# Side-chain substitutions in a minibinder against a bacterial polymerase beta nucleotidyltransferase domain-containing protein

Target, a bacterial polymerase beta nucleotidyltransferase domain-containing protein: MTNEKLIEQNIKVQDLPPEKRVKEEIRKVCARLDADLRGYKIVLFGSRGVGDAGERSDFDVGVLGESPLPLKTFYKMEDLFEEIETLYRIDWVDLNLTSTEFRREAMKKMEVLYG

Starting binder: RAFRVPTRADAEAFLRLYLAKAQARAPGATVALSQLEPNHLMASVRLGEREVAAYARYSPRWKEWRVYLFLGSDLPAPPELDGVLQEAGDEMNQ

Computed backbone of the complex, before any changes:
Amino acid sequence: MTNEKLIEQNIKVQDLPPEKRVKEEIRKVCARLDADLRGYKIVLFGSRGVGDAGERSDFDVGVLGESPLPLKTFYKMEDLFEEIETLYRIDWVDLNLTSTEFRREAMKKMEVLYG
Amino acid sequence: RAFRVPTRADAEAFLRLYLAKAQARAPGATVALSQLEPNHLMASVRLGEREVAAYARYSPRWKEWRVYLFLGSDLPAPPELDGVLQEAGDEMNQ
């Protein structure tokens, strides 16, 4: 019980936003910006992208394309992600600007959410 | 990876560390640290016609500063700077 315990009992684990709900909200943000995202893929990577995530892990969301996302679009998406009603942090990353090694590792196991 | 630090002072220190490491890797680069808005700092590195910048932006919801890298030109980032932001972030976390 403790740990409360369901005090959690009062807020069971299943009362947290489910991973599916957060992914759906991310897809809605992407759809609002469809024209700006032409030629890009939005991906879930990191522990949630490979299925190793603990229940409370953050969402690592990235953008891939032939070039970095324009800064204005990147920040607009960050602001929209910040508006999603969830307890989970969404880490928003332009993978085209990360180190070559980091990007290579992220691309080994990722889920495409949009594009 | 997204980099996060809790305070403006930490964000500024992170950007200064990035610039120092970038200059060590590219001694001919021109660097600058500026404030675009109170919640938005920029550390730019220009080498010839190539420009890359690290930006720190405050998130009021999470009460943290997030650091990102962006291109400031149509040309690719200087290859000498590959991984420099990661190195700075690793050092900030010690």
């Amino acid at each position: 019980m403790t740990n409360e315990k369901l005090i959690e009992q009062n807020i069971k684990v299943q009362d947290l936003p489910p991973e599916k709900r957060v992914k759906e909200e991310i897809r809605k943000v992407c759809a609002r910006l469809d024209a700006d995202l032409r030629g890009y893929k939005i991906v879930l990577f990191g522990s949630r992208g490979v299925g190793d995530a603990g229940e409370r892990s953050d969402f690592d969301v990235g953008v891939l394309g032939e070039s970095p996302l324009p800064l204005k679009t990147f920040y607009k998406m960050e602001d929209l992600f910040e508006e999603i009603e969830t307890l989970y942090r969404i880490d928003w990353v332009d993978l085209n600007l990360t180190s070559t090694e980091f990007r290579r590792e992220a691309m080994k196991k990722m889920e495409v959410l949009y594009g | 990876r997204a980099f996060r630090v809790p305070t403006r002072a930490d964000a500024e220190a992170f950007l200064r560390l990035y610039l120092a490491k970038a200059q060590a890797r590219a001694p001919g680069a021109t660097v600058a640290l500026s404030q675009l808005e109170p919640n938005h700092l920029m550390a730019s590195v220009r080498l010839g016609e190539r420009e890359v910048a690290a930006y720190a932006r405050y998130s009021p919801r999470w009460k943290e500063w997030r650091v990102y890298l962006f291109l400031g030109s149509d040309l690719p980032a200087p290859p000498e700077l590959d991984g420099v932001l990661q190195e700075a972030g690793d050092e900030m976390n010690q």

All structures and effects on binding were predicted by computer rather than measured.

## The binder's strands and neighbouring positions

The first variant made two substitutions in the starting binder, the initial template: Arg4Asp and Phe70Leu. Arg4 had formed salt bridges with target Asp58 and Asp91, while Phe70, on the fifth strand, lay against target Leu71, Phe74 and Tyr75. In the presence of both, predicted binding appeared greatly diminished. No reliable complex emerged. An aspartate facing two target carboxylates could be repelled, but its effect was not isolated.

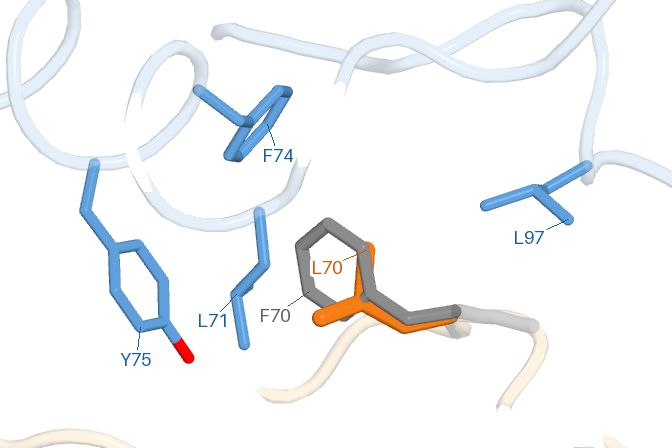
Phe70Leu laid onto the template's pose, with the old side chain gray, the new one orange, and target Leu71, Phe74, Tyr75 and Leu97 blue. The close-ups each come from a single predicted structure, whose polar contacts are dashed; the text counts only contacts that most of the models share.

The next variant carried Phe70Leu alone, replacing the ring that rested on the target helix. It seemed, in the model, to bind far less strongly than the template. Again the binder could not be placed with confidence, so leucine sufficed for the loss in this background, although the structural cause remained unclear.

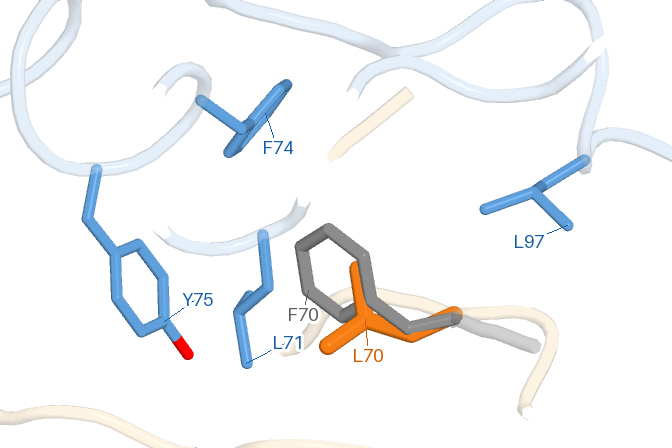
Phe70Leu laid onto the template's pose beside target Leu71, Phe74 and Tyr75.

Tyr68Asn shortened a fifth-strand residue that had touched target Phe74, Tyr75 and Glu78 and hydrogen-bonded to that glutamate. The prediction read as a probable gain in affinity, and the variant became the template. Asn68 kept only the contact with target Phe74. Fewer contacts do not explain a gain, but the tyrosine may have crowded the interface.

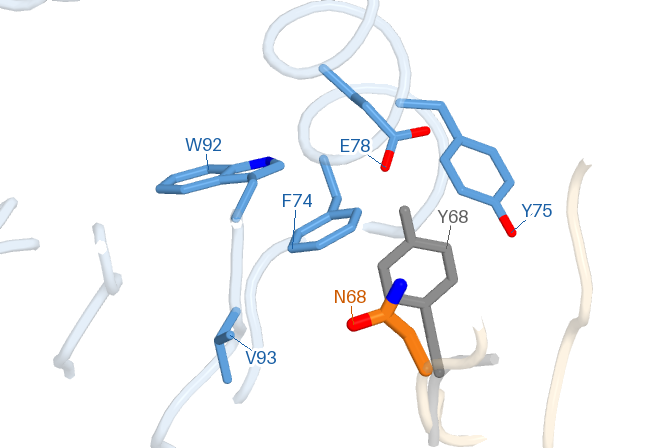
Tyr68Asn beside target Phe74, Tyr75, Glu78 and Trp92.

Ala2Tyr, Asn68Trp and Asp82Tyr introduced three aromatic side chains. Ala2 had touched target Asp91, Asn68 had touched target Phe74, and Asp82, in a loop, had hydrogen-bonded to target Thr100. Their net effect was to reduce predicted binding. The model gave no dependable pose; excess bulk and lost hydrogen bonds were both plausible causes.

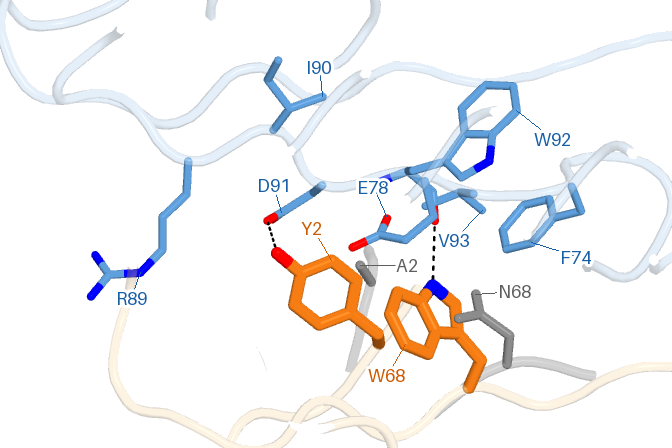
Asn68Trp and Ala2Tyr with target Phe74, Glu78, Asp91 and Trp92.

Ser59Tyr was paired with Gln86Asp. Ser59, on the fourth strand, had hydrogen-bonded to target Glu82, and Gln86, on the second helix, had only grazed target Phe102. Once both were introduced, the design became a much tighter predicted binder and the new template. Tyr59 lay against target Glu78 and Glu82 and hydrogen-bonded to the former, while Asp86 bonded to target Ser99, a natural partner for a carboxylate. This comparison alone could not divide the credit.

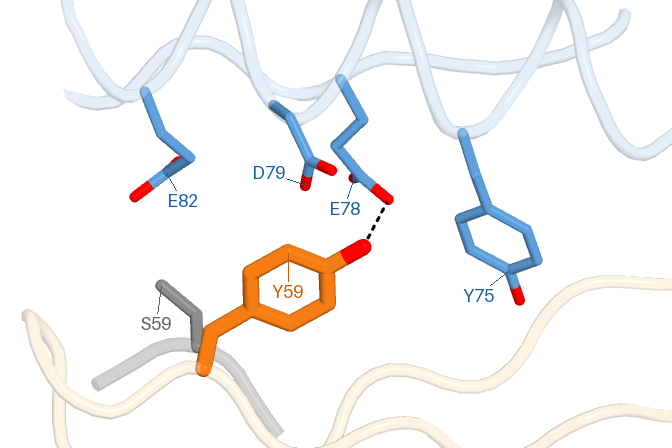
Ser59Tyr among target Tyr75, Glu78, Asp79 and Glu82.

## Around the target's acidic helix

Tyr59Ala, Asn68Gln and Gln94Arg came together. Tyr59 had contacted the two target glutamates and Asn68 target Phe74, whereas the terminal Gln94 had no stable partner. With these substitutions, modelled binding appeared sharply diminished. Ala59 and Arg94 made no lasting contact, and Gln68 added a hydrogen bond to the backbone of target Trp92. Losing a polar group at binder position 59, or lengthening residue 68, may have outweighed that bond.

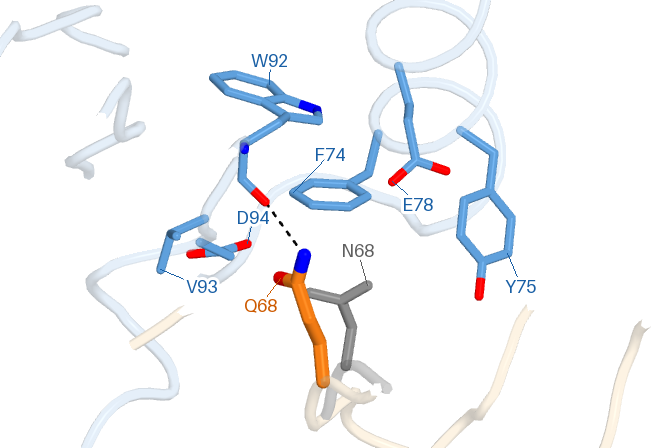
Asn68Gln near target Phe74, Glu78, Trp92 and Val93.

Tyr55Arg replaced a fourth-strand ring that had rested on target Leu71. This variant seemed to bind far less strongly than the template in the prediction. Arg55 lay against target Tyr75 and paired with target Glu78, as did binder Arg57, while binder Arg66 lost its bridge to that glutamate. The new salt bridge apparently came at the cost of a nonpolar contact and of the existing charge network.

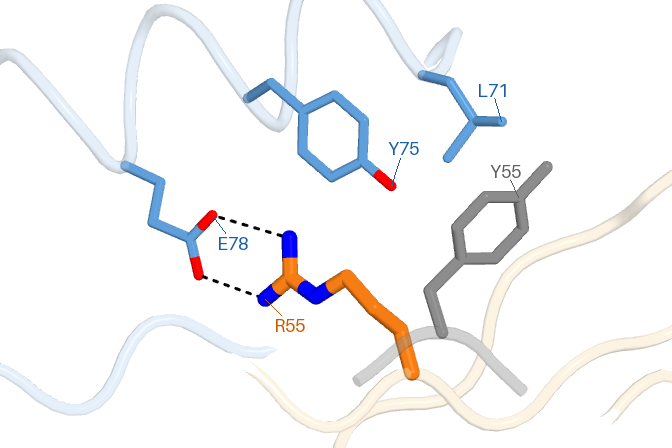
Tyr55Arg with target Leu71, Tyr75 and Glu78.

Ala2Leu enlarged the loop residue beside target Asp91, and Tyr59Ser removed the ring lying on target Glu78 and Glu82. The computed result suggested no real difference in affinity, and the template was kept. Leu2 still touched target Asp91, and Ser59 regained its bond to target Glu82. Serine thus looked an adequate replacement, hinting that Asp86 had contributed much of the earlier gain.

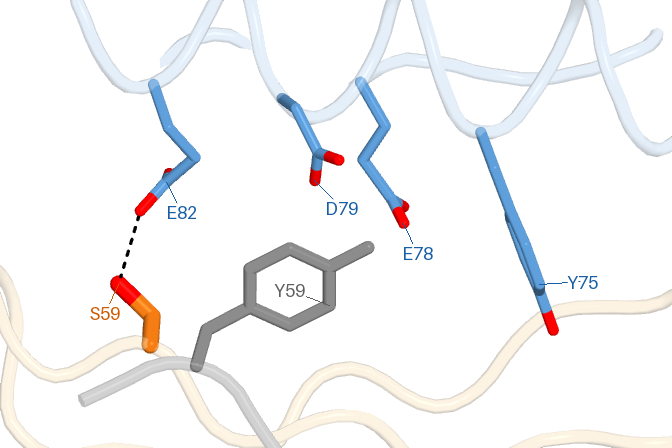
Tyr59Ser beside target Tyr75, Glu78, Asp79 and Glu82.

Ala2Leu was then combined with Tyr55Arg, altering the residues that touched target Asp91 and Leu71, respectively. What the pair did was reduce predicted binding greatly. Leu2 reached target Val93 as well, but Arg55 again paired with target Glu78 while binder Arg66 lost that bridge. The resemblance to Tyr55Arg alone pointed to the arginine as the likely cause.

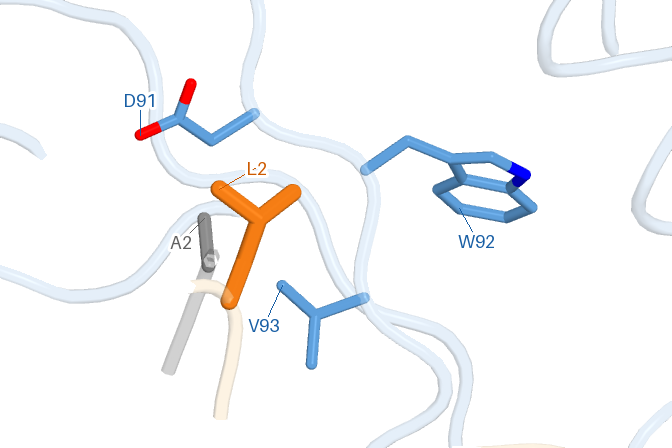
Ala2Leu next to target Asp91, Trp92 and Val93.

## The binder's hairpin loop and its flanking strands

Tyr59Ser, at the position facing target Glu78 and Glu82, was joined by Arg61Lys. Arg61 had reached from a loop to hydrogen-bond with the backbone of target Glu82, Ile84 and Thr86. With both introduced, the design became neither a tighter nor a weaker predicted binder, and the template stood. Ser59 bonded to target Glu82, and Lys61 kept the backbone bonds except that to target Thr86. Another long, positively charged donor apparently served much the same purpose.

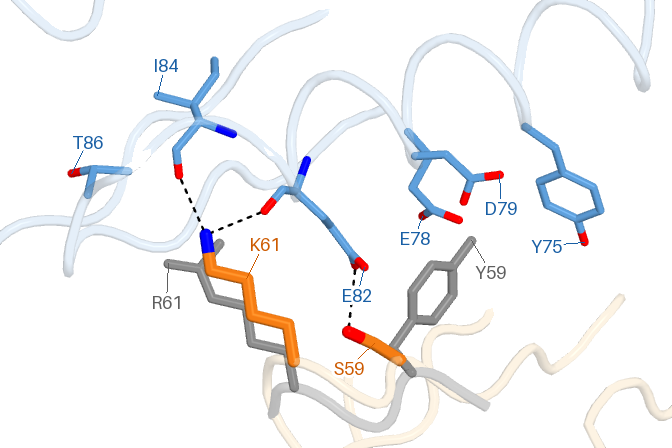
Arg61Lys and Tyr59Ser with target Glu78, Glu82, Ile84 and Thr86.

Tyr59His and Arg66Tyr changed two residues that engaged target Glu78 and Glu82, the fifth-strand Arg66 through salt bridges. In their presence, computed binding appeared much diminished. His59 hydrogen-bonded to both glutamates, and Tyr66 touched target Glu78 and Asp91 and bonded to the backbone of target Trp92. These contacts probably could not replace a positive charge beside the acidic helix, although neither substitution was tested alone.

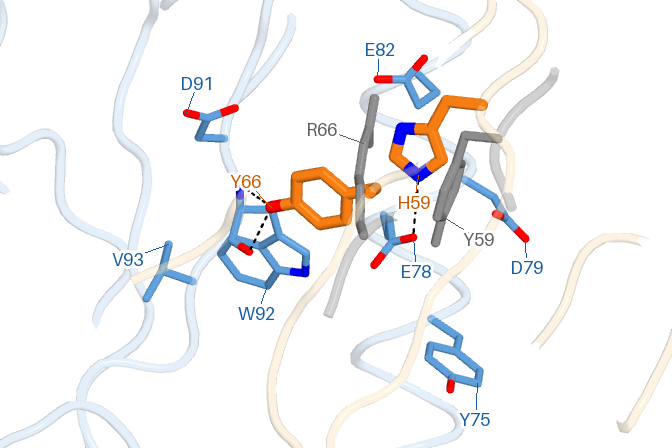
Arg66Tyr and Tyr59His with target Glu78, Glu82, Asp91 and Trp92.

Tyr55Gln, Arg57Lys and Arg61Lys followed. Tyr55 had covered target Leu71, Arg57 had touched target Tyr75 and paired with target Asp79, and Arg61 had held the target backbone. The variant seemed, as modelled, to bind far less strongly than the template. Gln55 exchanged target Leu71 for a hydrogen bond to target Tyr75, Lys57 lacked the salt bridge, and Lys61 missed target Thr86. Since Lys61 had been tolerated before, the other two substitutions were the likelier causes.

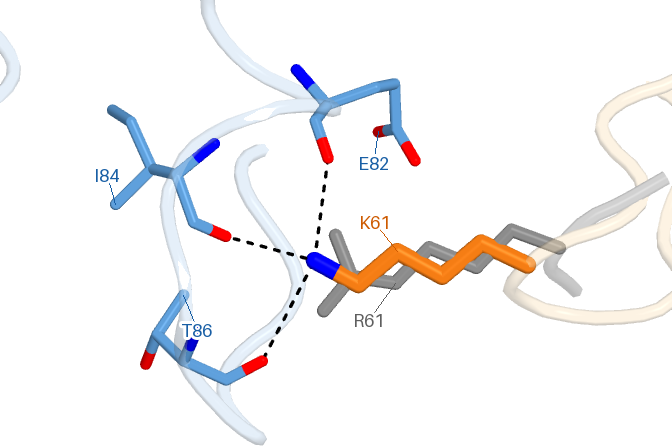
Arg61Lys beside target Glu82, Ile84 and Thr86.

## The binder's amino-terminal segment and sheet face

Pro6Arg altered a loop residue with no persistent target contact. The prediction indicated probably no real difference in affinity, so the template was retained. Arg6 found no partner either, and an added charge presumably offered little without one.

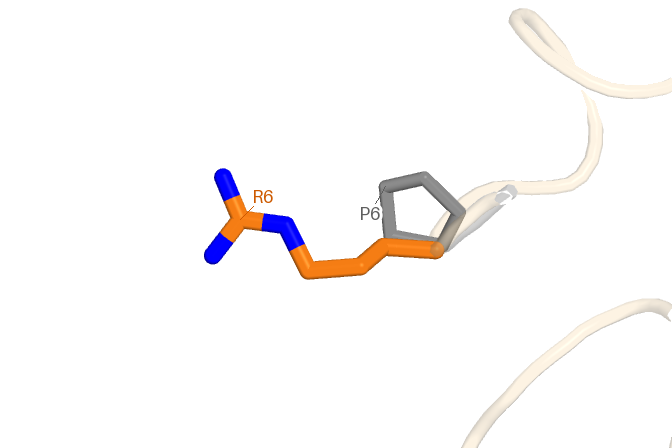
Pro6Arg, with no target residue near enough to be drawn.

Phe70Val placed a small branched side chain where the ring had met target Leu71, Phe74 and Tyr75. Its effect was essentially to leave predicted binding as it was, and it was not carried forward. Val70 touched only target Leu71, while binder Tyr55 gained a contact with target Tyr75, perhaps in compensation. The ring was therefore dispensable here. Leucine had been tried in a different template, and the contacts did not explain the contrast.

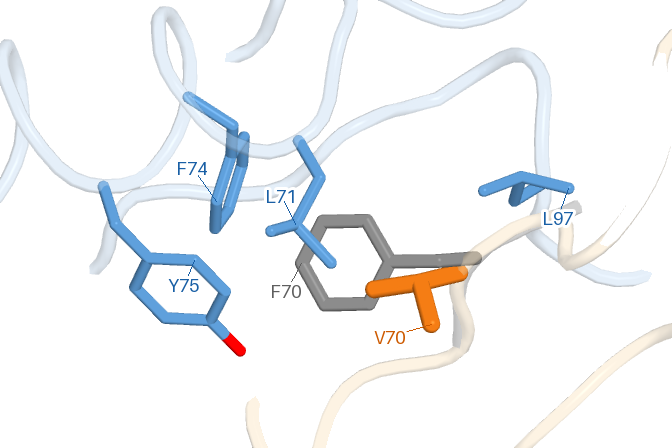
Phe70Val facing target Leu71, Phe74, Tyr75 and Leu97.

Arg4Gln, Tyr59Trp and Arg66Asn were made together. Arg4 had bridged to target Asp58 and Asp91, and Tyr59 and Arg66 had both engaged target Glu78 and Glu82. Once these were introduced, the design became a far weaker predicted binder. Gln4 hydrogen-bonded to target Asp91, Trp59 lay on the glutamates without bonding to them, and Asn66 scarcely reached target Glu78. Losing salt bridges at two acidic patches was a likely explanation, though the substitutions could not be separated.

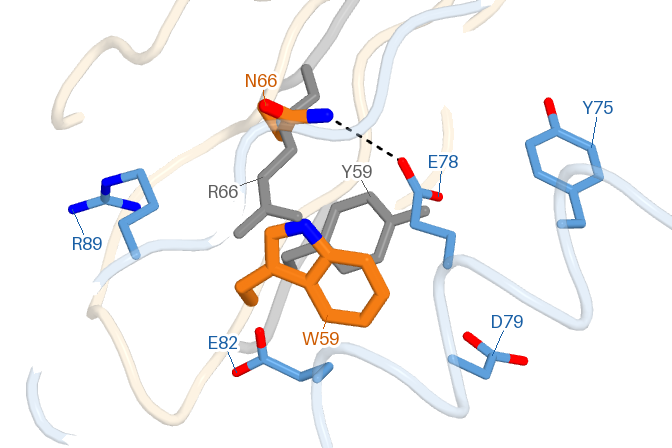
Tyr59Trp and Arg66Asn with target Glu78, Glu82 and Arg89.

Ala53Gln, Tyr55Arg and Tyr59Ser all lay on the fourth strand. Ala53 had made no regular contact, Tyr55 had touched target Leu71, and Tyr59 had met target Glu78 and Glu82. In the presence of all three, predicted binding appeared enhanced, and the variant became the template. Gln53 brushed target Leu71, Ser59 bonded to target Glu82, and binder Arg57 regained its bridge to target Glu78.

Arg55 now rested on target Leu71, leaving the salt bridges of binder Arg66 intact. Arginine has a nonpolar stem as well as a charged tip, and the accompanying substitutions may have favoured packing through the stem. The gain belonged to the combination, since the same arginine had been costly alongside Ala53 and Tyr59.

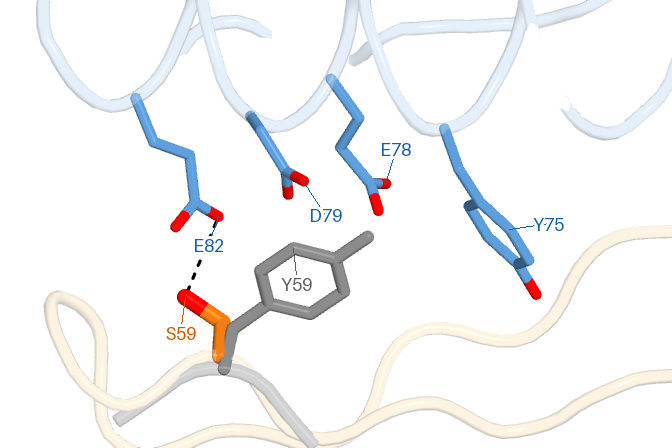
Tyr59Ser near target Tyr75, Glu78, Asp79 and Glu82.

## The whole interface

This last variant was the best overall and was predicted to bind far more strongly than the start. It carried Ala53Gln, Tyr55Arg, Tyr68Asn and Gln86Asp, with position 59 back at serine.

Final binder: RAFRVPTRADAEAFLRLYLAKAQARAPGATVALSQLEPNHLMASVRLGEREVQARARYSPRWKEWRVNLFLGSDLPAPPELDGVLDEAGDEMNQ

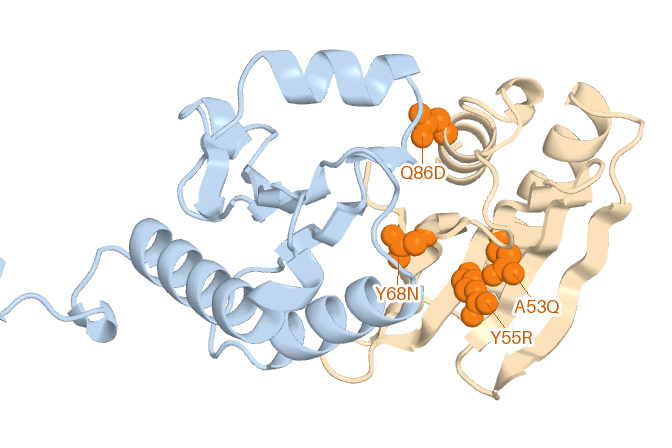
The final complex, with the target pale blue, the binder pale orange and the side chains that differ from the start as orange spheres.

The predictions favoured a binder that met the target's acidic patches with arginines: Arg4 at target Asp58 and Asp91, Arg57 at target Glu78 and Asp79, and Arg66 at target Glu78 and Glu82. Hydrogen bonds supported these, from serine or tyrosine at binder position 59, arginine or lysine at 61, and aspartates at 82 and 86 facing target Thr100 and Ser99.

On the nonpolar patch, the predictions favoured a compact asparagine at binder position 68 beside target Phe74, phenylalanine at 70 (or valine, in the one template tested), and a residue at 55 that stayed against target Leu71. They disfavoured leucine at 70 in the starting background, an arginine at 55 that competed for target Glu78, and combinations that removed the arginine salt bridges or enlarged Asn68.